The target was the CRISPR system Cms protein Csm2 from Chromatiaceae.

Target sequence: MDLSRVRFGANLEAQLFNEVAQRCAKTISESNQRCNKPSQLRRFYDELLMWVAKVEQAPERFAEYRPFILMLNAKAAYAKGRDLVDANFVALLNHCLRQAEDAKTLGQVKLFLEAFLGFYKAERPREN

Starting antibody Fv, numbered sequentially along each chain: VH: QVQLVQSGAEVKKPGASVKVSCKASGYLFKLFIINWMRQAPGQGLEWMGWIPPKNGETTYADKFQGRVTFTLDTSISTAYMELSRLRSDDTAVYYCARMLDFKGLSFLDKWGQGTLVTVSS VL: DVVMTQSPLSLPVTLGQPASISCRSSQSVVSSDKVDLLHWYLQKPGQSPQLLIYLVFLPHWGVPDRFSGSGSGTDFTLKISRVEAEDVGVYYCMQTLQLPYTFGQGTKLEIK

Computed backbone of the complex, before any changes:
């Protein structure tokens, strides 16, 4: 899976939250139809939202929260072991979360995953 | 910033003991298990054991059982490793490293700078 | 004890070329949750080890995209797509399924 255009920081690509997110959604929707149900992927986004809220309230505590934000990667690996998500989703999540270095980049990750899930629902519209 | 800062190099005679400190900063000390490793000159890494800050229930590799003691001082976020009855083959760099105290997250994401212990007659 | 065997032990590589390091365990390192508890560390000259890849294939924060991991059960591989001068050092695999935790013997990567 090509993640080279999924980049966060000071200079965002104009298509990051559109064409790039849509391409990731299409790739993952096609990679394994027995896993990656929209509800399973949304659980990771929902947990991320909780951490985004904590960081927004106290940006100076980001380093303290970071191990728990990165723990989502391990949770995704365990979900993959139970055939709930596949290697492509785990790779996308890890690639995004390892770029979160402060409140700003964490917020960009949140926006990207929000766009991704919006396009993902369109790719698998009858699945829960 | 997350740091593990170890005490300085030590020179010891056979039969003595050494106590190495590992001071943590920049994170919640009680959430991470401290592991101890050593590396003899020109050799690979060897796991010595760990101490969870939550309950203090140490685990030692069998090779070191009876000679090594891990302790914590949580008031100053510091871990200690004491190795007794030193031999010349205990000459090594000793490392502390943290591991998140959570089931399934058994990797060492931050290491101290190492402490050289030299045992010579 | 779970014995971790790395190959090769010495790996001279031309700058810009790929590199591959093998790690084999004497028994499975797969947990009951079907997750392989296998990690990779890099020790650069004169430095302490640093986490490179955890849980077989997850790059740690700050690790360049040219590093990847794969494998399952007893056979694992670390790959560098294009070796750079800063990649010089000793690479260790580590299993954390069973106590005592054990490391491979190390693979020394050098620029030839």
């Amino acid at each position: 899976m090509d993640l080279s255009r999924v980049r966060f920081g000071a200079n965002l690509e104009a298509q990051l939250f559109n064409e790039v997110a849509q391409r990731c959604a299409k790739t993952i929707s096609e990679s394994n139809q027995r896993c990656n149900k929209p509800s399973q992927l949304r659980r990771f986004y929902d947990e991320l939202l909780m951490w985004v809220a904590k960081v927004e309230q106290a940006p100076e505590r980001f380093a303290e929260y970071r191990p728990f934000i990165l723990m989502l990667n391990a949770k995704a690996a365990y979900a993959k072991g139970r055939d709930l998500v596949d290697a492509n989703f785990v790779a996308l999540l890890n690639h995004c979360l390892r770029q979160a270095e402060d409140a700003k980049t964490l917020g960009q990750v949140k926006l990207f995953l929000e766009a991704f899930l919006g396009f993902y629902k369109a790719e698998r519209p009858r699945e829960n | 910033q997350v740091q593990l800062v170890q005490s300085g190099a030590e020179v010891k005679k056979p039969g003595a003991s050494v106590k190495v400190s590992c001071k943590a900063s920049g994170y919640l000390f009680k959430l991470f298990i401290i592991n101890w490793m050593r590396q003899a000159p020109g050799q690979g890494l060897e796991w010595m054991g760990w101490i969870p800050p939550k309950n203090g229930e140490t685990t030692y590799a069998d090779k070191f059982q009876g000679r090594v003691t891990f302790t914590l001082d949580t008031s100053i976020s510091t871990a200690y490793m004491e190795l007794s009855r030193l031999r010349s083959d205990d000459t090594a760099v000793y490392y502390c490293a943290r591991m998140l105290d959570f089931k399934g997250l058994s990797f060492l994401d931050k290491w101290g700078q190492g402490t050289l212990v030299t045992v010579s007659s | 004890d779970v014995v971790m065997t790395q190959s090769p032990l010495s790996l001279p590589v031309t700058l810009g070329q790929p590199a591959s390091i093998s790690c084999r365990s004497s028994q499975s390192v797969v947990s009951s949750d079907k997750v392989d508890l296998l990690h990779w560390y890099l020790q650069k000259p004169g430095q302490s080890p640093q986490l490179l890849i955890y849980l077989v294939f997850l790059p740690h924060w700050g690790v360049p995209d040219r590093f990847s991991g794969s494998g399952s059960g007893t056979d694992f591989t670390l790959k560098i797509s294009r070796v750079e001068a800063e990649d010089v050092g000793v690479y260790y695999c580590m299993q954390t399924l069973q106590l005592p935790y054990t490391f491979g013997q190390g693979t020394k990567l050098e620029i030839k």

All structures and binding effects described here were computed, not measured.

## Candidate 1

Heavy-chain Leu31 to Ile was paired with light-chain Val35 to Leu. The original residues lay against target Phe68 and Tyr78, respectively. The pair was predicted to leave the antibody binding far less tightly. No reliable bound structure emerged. Both mutations preserved hydrophobicity, so side-chain shape may have mattered at one or both sites.

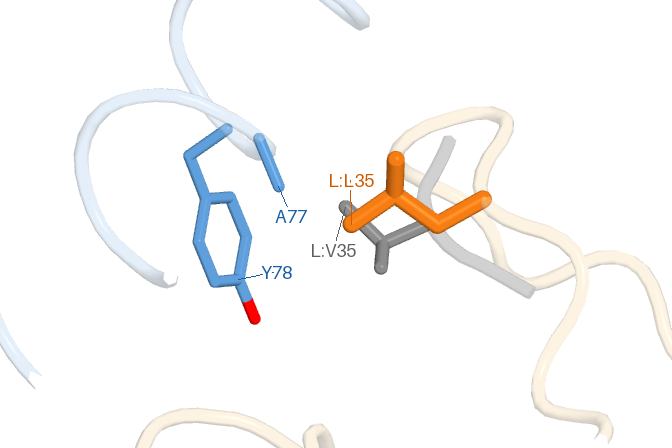
Light-chain Val35 to Leu, with the old side chain in gray, the new one in orange, and target Ala77 and Tyr78 in blue. The close-ups each come from a single predicted structure, whose polar contacts are dashed; a bond that most other predictions lack is treated as absent in the text.

## Candidate 2

Light-chain Trp61 to Asp replaced a CDR-L2 ring that rested on target Arg66, Arg98 and Glu101. The variant was expected to associate much less readily than the starting design. It could not be placed with confidence. Although aspartate might have paired with the arginines, its charge apparently could not replace the broad surface of tryptophan.

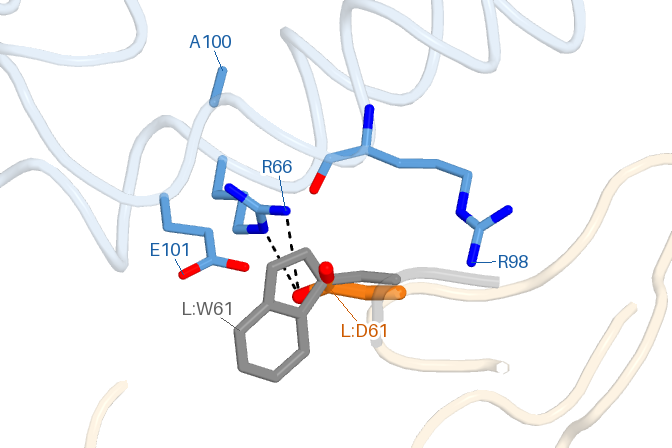
Light-chain Trp61 to Asp, beside target Arg66, Arg98 and Glu101.

## Candidate 3

Heavy-chain Gly26 to Leu and Gly104 to Trp accompanied light-chain Leu58 to Phe. On the target, Gly26 had grazed Ala63, the Gly104 backbone had hydrogen-bonded to Tyr78, and Leu58 had contacted Asn73 and Asn94. By the model's reckoning, this was a far weaker binder than the starting design. Its placement was uncertain. All three mutations added bulk, making crowding plausible, but none could be blamed individually.

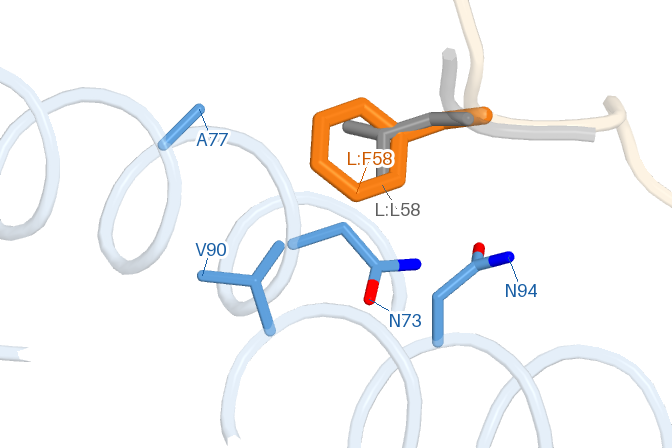
Light-chain Leu58 to Phe, among target Asn73, Ala77, Val90 and Asn94.

## Candidate 4

Heavy-chain Gly104 to Trp and light-chain Asp33 to Pro altered two neighbours of target Tyr78, one hydrogen-bonded to it and the other packed against it. Together they made predicted binding much looser than at the start. No dependable complex was obtained. Removing a flexible glycine and introducing a rigid proline may have distorted the loops around the tyrosine.

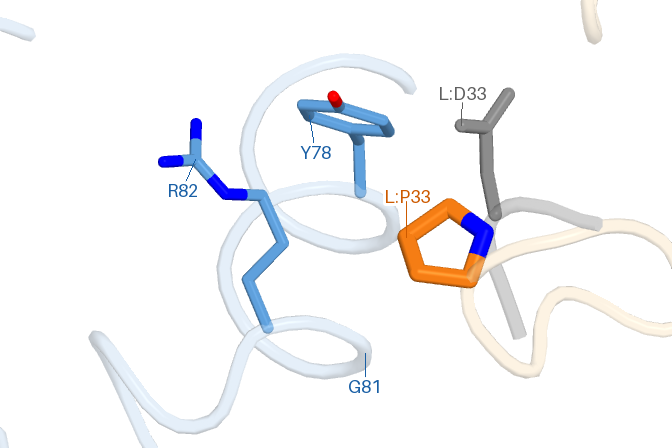
Light-chain Asp33 to Pro, near target Tyr78, Gly81 and Arg82.

## Candidate 5

The same two partners of target Tyr78 were mutated differently, heavy-chain Gly104 to Tyr and light-chain Asp33 to Lys. Modelled association was far less favorable than for the starting design. The new contacts were unresolved. A ring might not have fitted in place of glycine, or the lysine might have been repelled by nearby target Arg82.

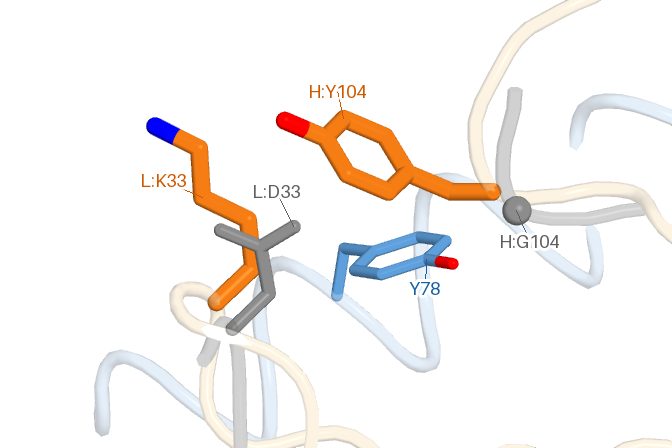
Light-chain Asp33 to Lys and heavy-chain Gly104 to Tyr, around target Tyr78.

## Candidate 6

Heavy-chain Leu31 to Ile and Phe102 to Leu changed residues that touched target Phe68 and Met71, respectively. The model judged the variant a much weaker binder than the starting design. It found no convincing bound arrangement. Altered branching or the lost ring could have spoiled the hydrophobic fit; the isoleucine was shared with candidate 1 but was never tested alone.

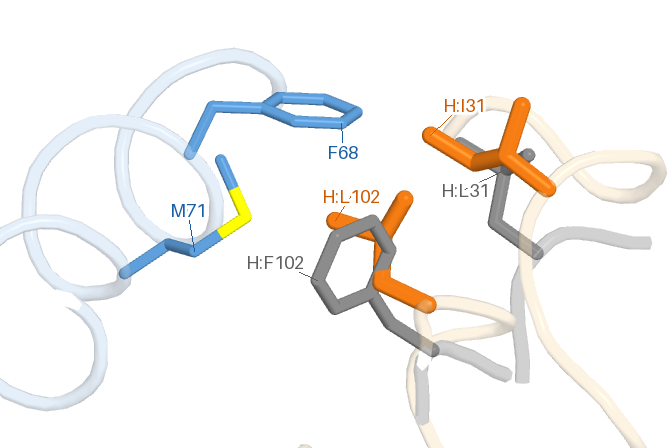
Heavy-chain Phe102 to Leu and Leu31 to Ile, with target Phe68 and Met71.

## Candidate 7

Light-chain Leu55 to Val shortened a CDR-L2 side chain that sat against target Ala74. This mutation was predicted to leave the antibody bound far less tightly than the starting design. No trustworthy structure resulted. Because alanine projects so little from its helix, reaching it may have required the length of leucine.

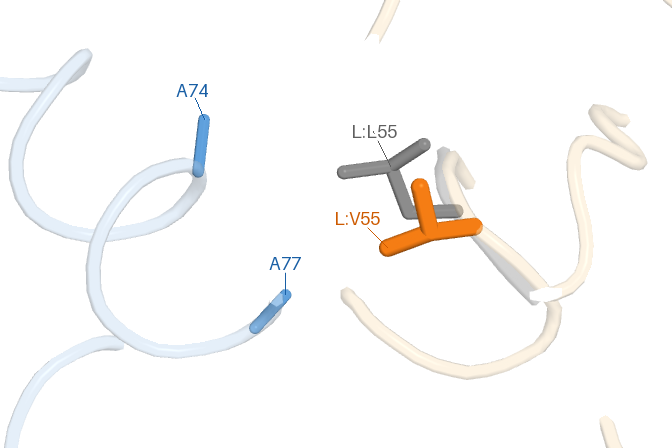
Light-chain Leu55 to Val, opposite target Ala74 and Ala77.

## Candidate 8

Heavy-chain Gly104 to Ile was combined with light-chain Tyr54 to Phe and Leu58 to Tyr. Gly104 and Tyr54 had hydrogen-bonded to target Tyr78 and Asn73, respectively, while Leu58 had touched target Asn73 and Asn94. The variant was computed to associate much less readily than the starting design. Its binding mode was unclear. Phenylalanine lacked the hydroxyl for the bond to Asn73, though either bulkier replacement could also have contributed.

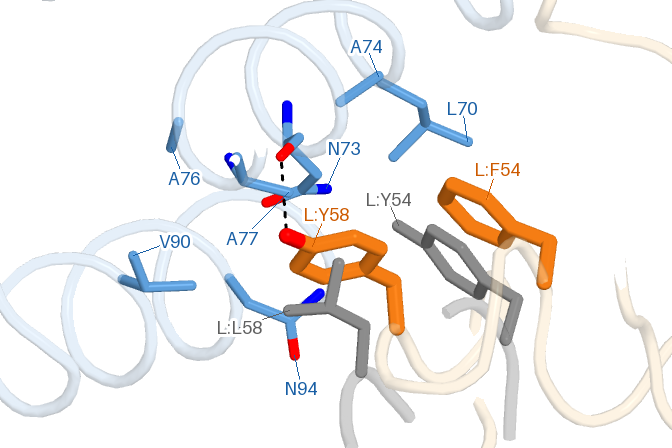
Light-chain Leu58 to Tyr and Tyr54 to Phe, near target Leu70, Asn73, Val90 and Asn94.

## Candidate 9

Light-chain Lys34 to Tyr replaced a CDR-L1 residue lying over target Gly81. In the model's estimation, the result was a far weaker binder, so the starting design remained the best design so far. No contacts could be assigned reliably, and the single original contact did not explain so large a loss.

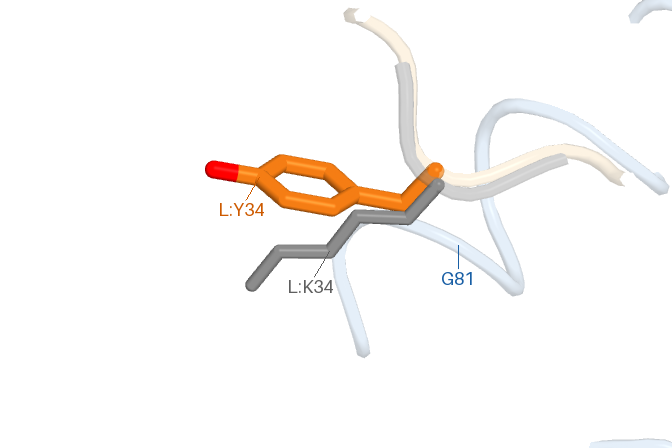
Light-chain Lys34 to Tyr, beside target Gly81.

## Candidate 10

Heavy-chain Asp109 to Tyr changed a CDR-H3 residue that had no persistent contact with the target. The mutation was predicted to leave the antibody binding far more tightly, and it was carried forward.

The new tyrosine packed against target Pro67. Aromatic rings stack well on proline, and burying one costs less than burying a carboxylate, which probably explained the gain. The surrounding interface also shifted. Heavy-chain Leu28 reached target Phe68, and heavy-chain Phe102 reached target Ala74 and Tyr78. Meanwhile, heavy-chain Leu105 left target Met71 and Ala74, and heavy-chain Gly104 lost its hydrogen bond to target Tyr78, suggesting that this bond was dispensable.

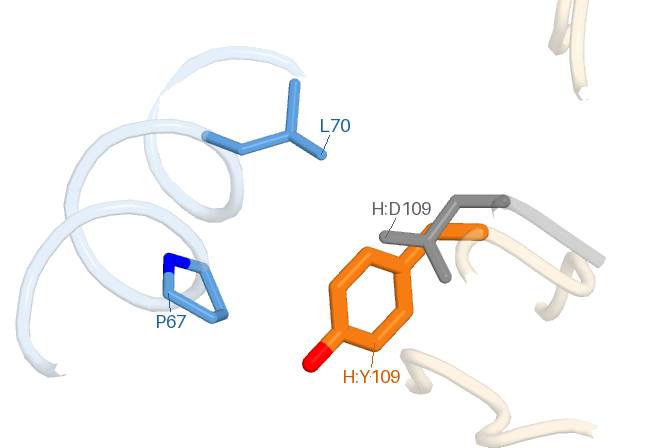
Heavy-chain Asp109 to Tyr, with target Pro67 and Leu70.

## Candidate 11

Heavy-chain Phe29 to Tyr was introduced with light-chain Pro59 to Gln. Phe29 had made no lasting contact, whereas Pro59 had leaned on target Arg98 and formed a backbone hydrogen bond to target Asn94. The variant was expected to associate more readily than candidate 10, and both mutations were kept.

Gln59 preserved both interactions and added a hydrogen bond to Arg98, while Tyr29 only brushed target Glu64. Light-chain Leu55 and Leu58 gained contacts with target Ala74 and Asn73, respectively, although Leu58 left target Val90 and heavy-chain Leu105 left target Ala77. The glutamine amide, a good acceptor for arginine, offered a plausible explanation, but its effect was not isolated.

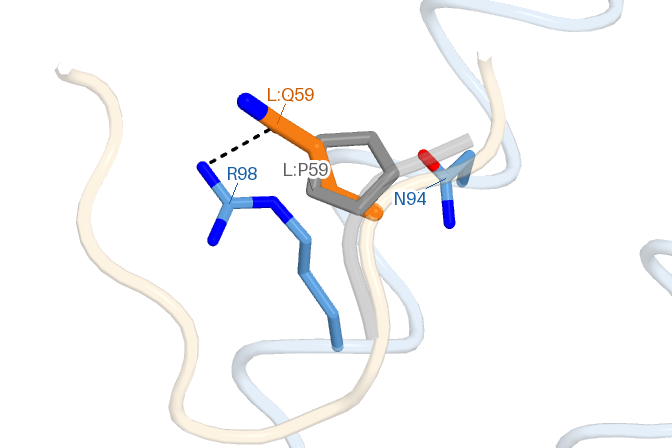
Light-chain Pro59 to Gln, alongside target Asn94 and Arg98.

## Candidate 12

Heavy-chain Tyr109 to Arg came with light-chain Tyr54 to Val and Leu58 to Tyr. Tyr109 had covered target Pro67, Tyr54 had packed against and hydrogen-bonded to target Asn73, and Leu58 had met target Asn73 and Asn94. By the model's reckoning, this was a much weaker binder than candidate 11. Its position on the target was doubtful, perhaps because two contacting rings had been removed at once.

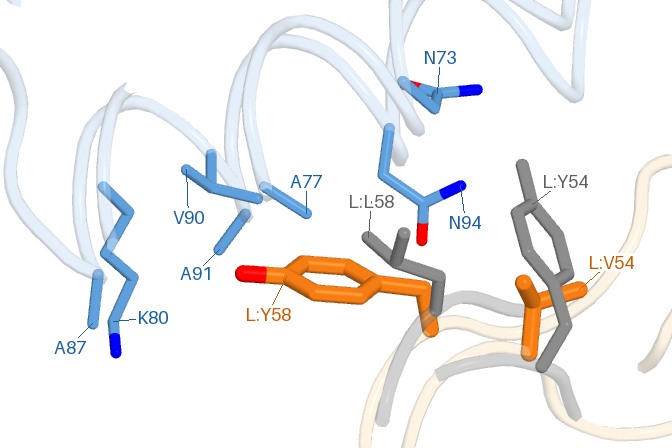
Light-chain Leu58 to Tyr and Tyr54 to Val, superimposed on the earlier design's pose near target Asn73, Ala77, Val90 and Asn94.

## Candidate 13

Heavy-chain Phe102 to Met removed a ring spanning target Ala74, Lys75 and Tyr78, and light-chain Gln59 to Leu removed the amide bonded to target Arg98. Predicted binding became far less tight than in the best design so far.

Met102 retained only Lys75. Leu59 kept its packing and the backbone bond to target Asn94, but could not hydrogen-bond to Arg98. Among other shifts, light-chain Asp65 lost its salt bridge to target Arg7. Both the reduced packing and the missing polar bonds probably contributed.

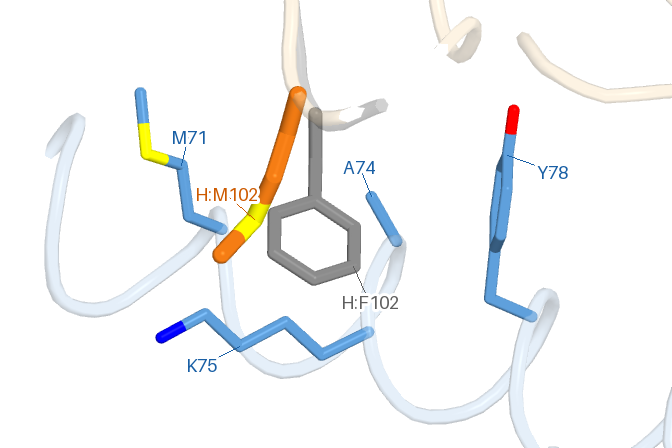
Heavy-chain Phe102 to Met, among target Met71, Ala74, Lys75 and Tyr78.

## Candidate 14

Heavy-chain Phe32 to Ser was paired with light-chain Leu58 to Asp. Phe32 had rested on target Pro67 and Phe68, and Leu58 on target Asn73 and Asn94. The variant was modelled as associating much less readily than candidate 11.

Ser32 made no stable contact, Asp58 only skimmed the surface, and neighbouring light-chain Phe57 lost target Val90. A new salt bridge between light-chain Asp33 and target Arg82 apparently could not offset the exchange of two hydrophobic side chains for small polar ones.

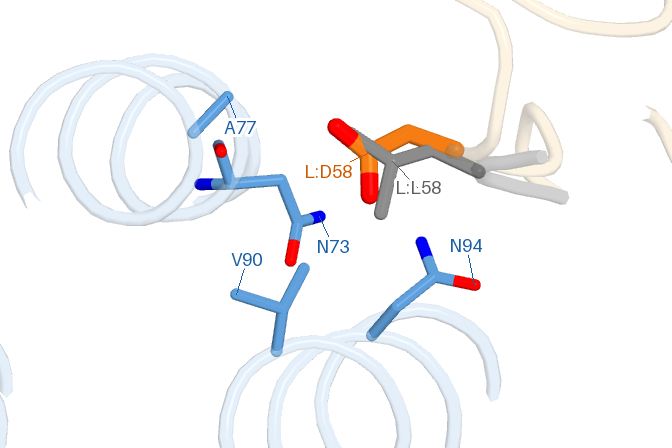
Light-chain Leu58 to Asp, facing target Asn73, Ala77, Val90 and Asn94.

## Candidate 15

Heavy-chain Leu105 to Val and light-chain Asp33 to Tyr changed two residues touching target Tyr78, while light-chain Leu58 to Ser changed one touching target Asn73 and Asn94. The model rated the variant a weaker binder than candidate 11.

Val105 and Tyr33 kept Tyr78 and added target Ala74 and Arg82, respectively, but Ser58 scarcely reached Asn94. Heavy-chain Phe102 and light-chain Leu55 both lost Ala74. The lost packing may have outweighed the additions, which included a hydrogen bond from light-chain Tyr54 to Asn94.

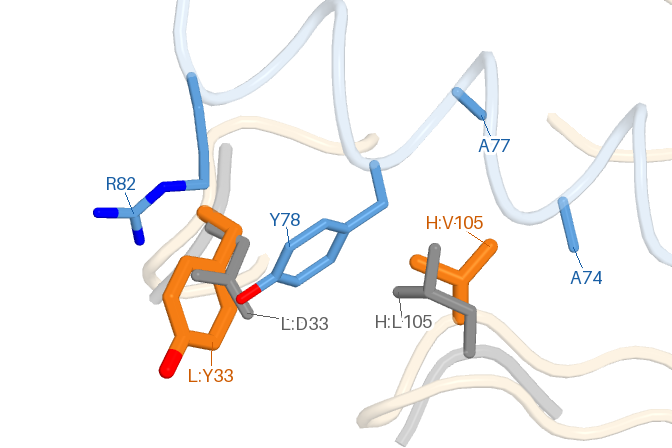
Light-chain Asp33 to Tyr and heavy-chain Leu105 to Val, with target Ala74, Ala77, Tyr78 and Arg82.

## Candidate 16

The heavy-chain mutations Lys30 to Glu, Phe107 to Trp and Leu108 to Phe were made together. Phe107 had lightly touched target Ala74, and the other two had no consistent contact. The combination was predicted to leave the antibody binding more tightly than candidate 11, and all three were retained.

Trp107 packed against target Met71 and Ala74, while Glu30 and Phe108 still made no steady contact. Heavy-chain Val2 gained target Glu64, and light-chain Tyr54 lost its packing on target Asn73 but kept the hydrogen bond. The larger indole plausibly filled space over a hydrophobic patch, although indirect effects of the other mutations could not be excluded.

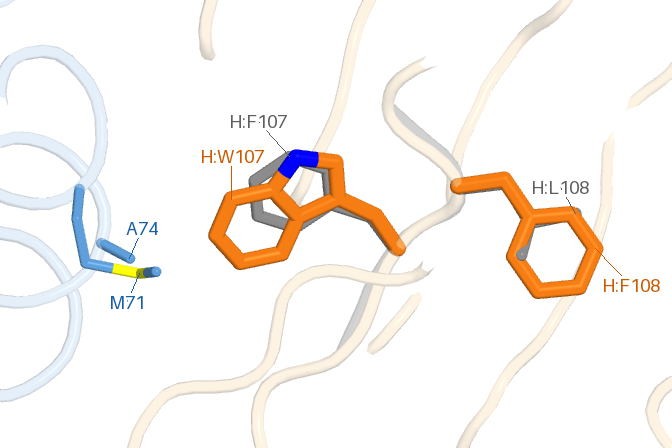
Heavy-chain Phe107 to Trp and Leu108 to Phe, with target Met71 and Ala74.

## What the predictions favored

Candidate 16 was the best design overall, with far better predicted binding than the start and a confidently modelled interface. It carried heavy-chain Tyr29, Glu30, Trp107, Phe108 and Tyr109, together with light-chain Gln59.

Final sequence: VH: QVQLVQSGAEVKKPGASVKVSCKASGYLYELFIINWMRQAPGQGLEWMGWIPPKNGETTYADKFQGRVTFTLDTSISTAYMELSRLRSDDTAVYYCARMLDFKGLSWFYKWGQGTLVTVSS VL: DVVMTQSPLSLPVTLGQPASISCRSSQSVVSSDKVDLLHWYLQKPGQSPQLLIYLVFLQHWGVPDRFSGSGSGTDFTLKISRVEAEDVGVYYCMQTLQLPYTFGQGTKLEIK

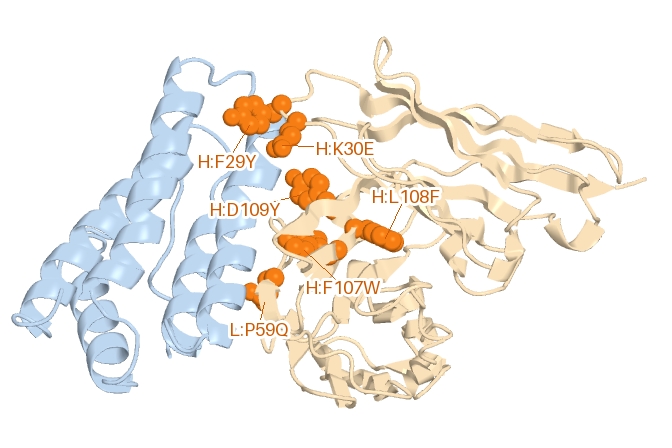
The final complex, with the target in pale blue, the binder in pale orange and the side chains that differ from the start as orange spheres.

The predictions favored large hydrophobic side chains along the target's helical surface from Pro67 to Tyr78. Heavy-chain Phe32, Leu100, Phe102, Trp107 and Tyr109 supplied them, and the tyrosine over target Pro67 was the only gain traced to a single mutation. The light-chain contribution was more mixed: Leu55, Phe57, Leu58 and Trp61 provided packing, Tyr54 and Gln59 hydrogen-bonded to target Asn73 and Arg98, and Asp33 and Asp65 paired with target arginines.

The clearest mutations to avoid were light-chain Trp61 to Asp, Leu55 to Val and Lys34 to Tyr, each strongly disfavored alone. Every candidate that enlarged heavy-chain Gly104, or replaced heavy-chain Phe102 or light-chain Asp33 or Leu58, also fared worse, though always alongside other mutations. Overall, the predictions favored preserving the existing packing while adding aromatic surface where CDR-H3 had made little contact.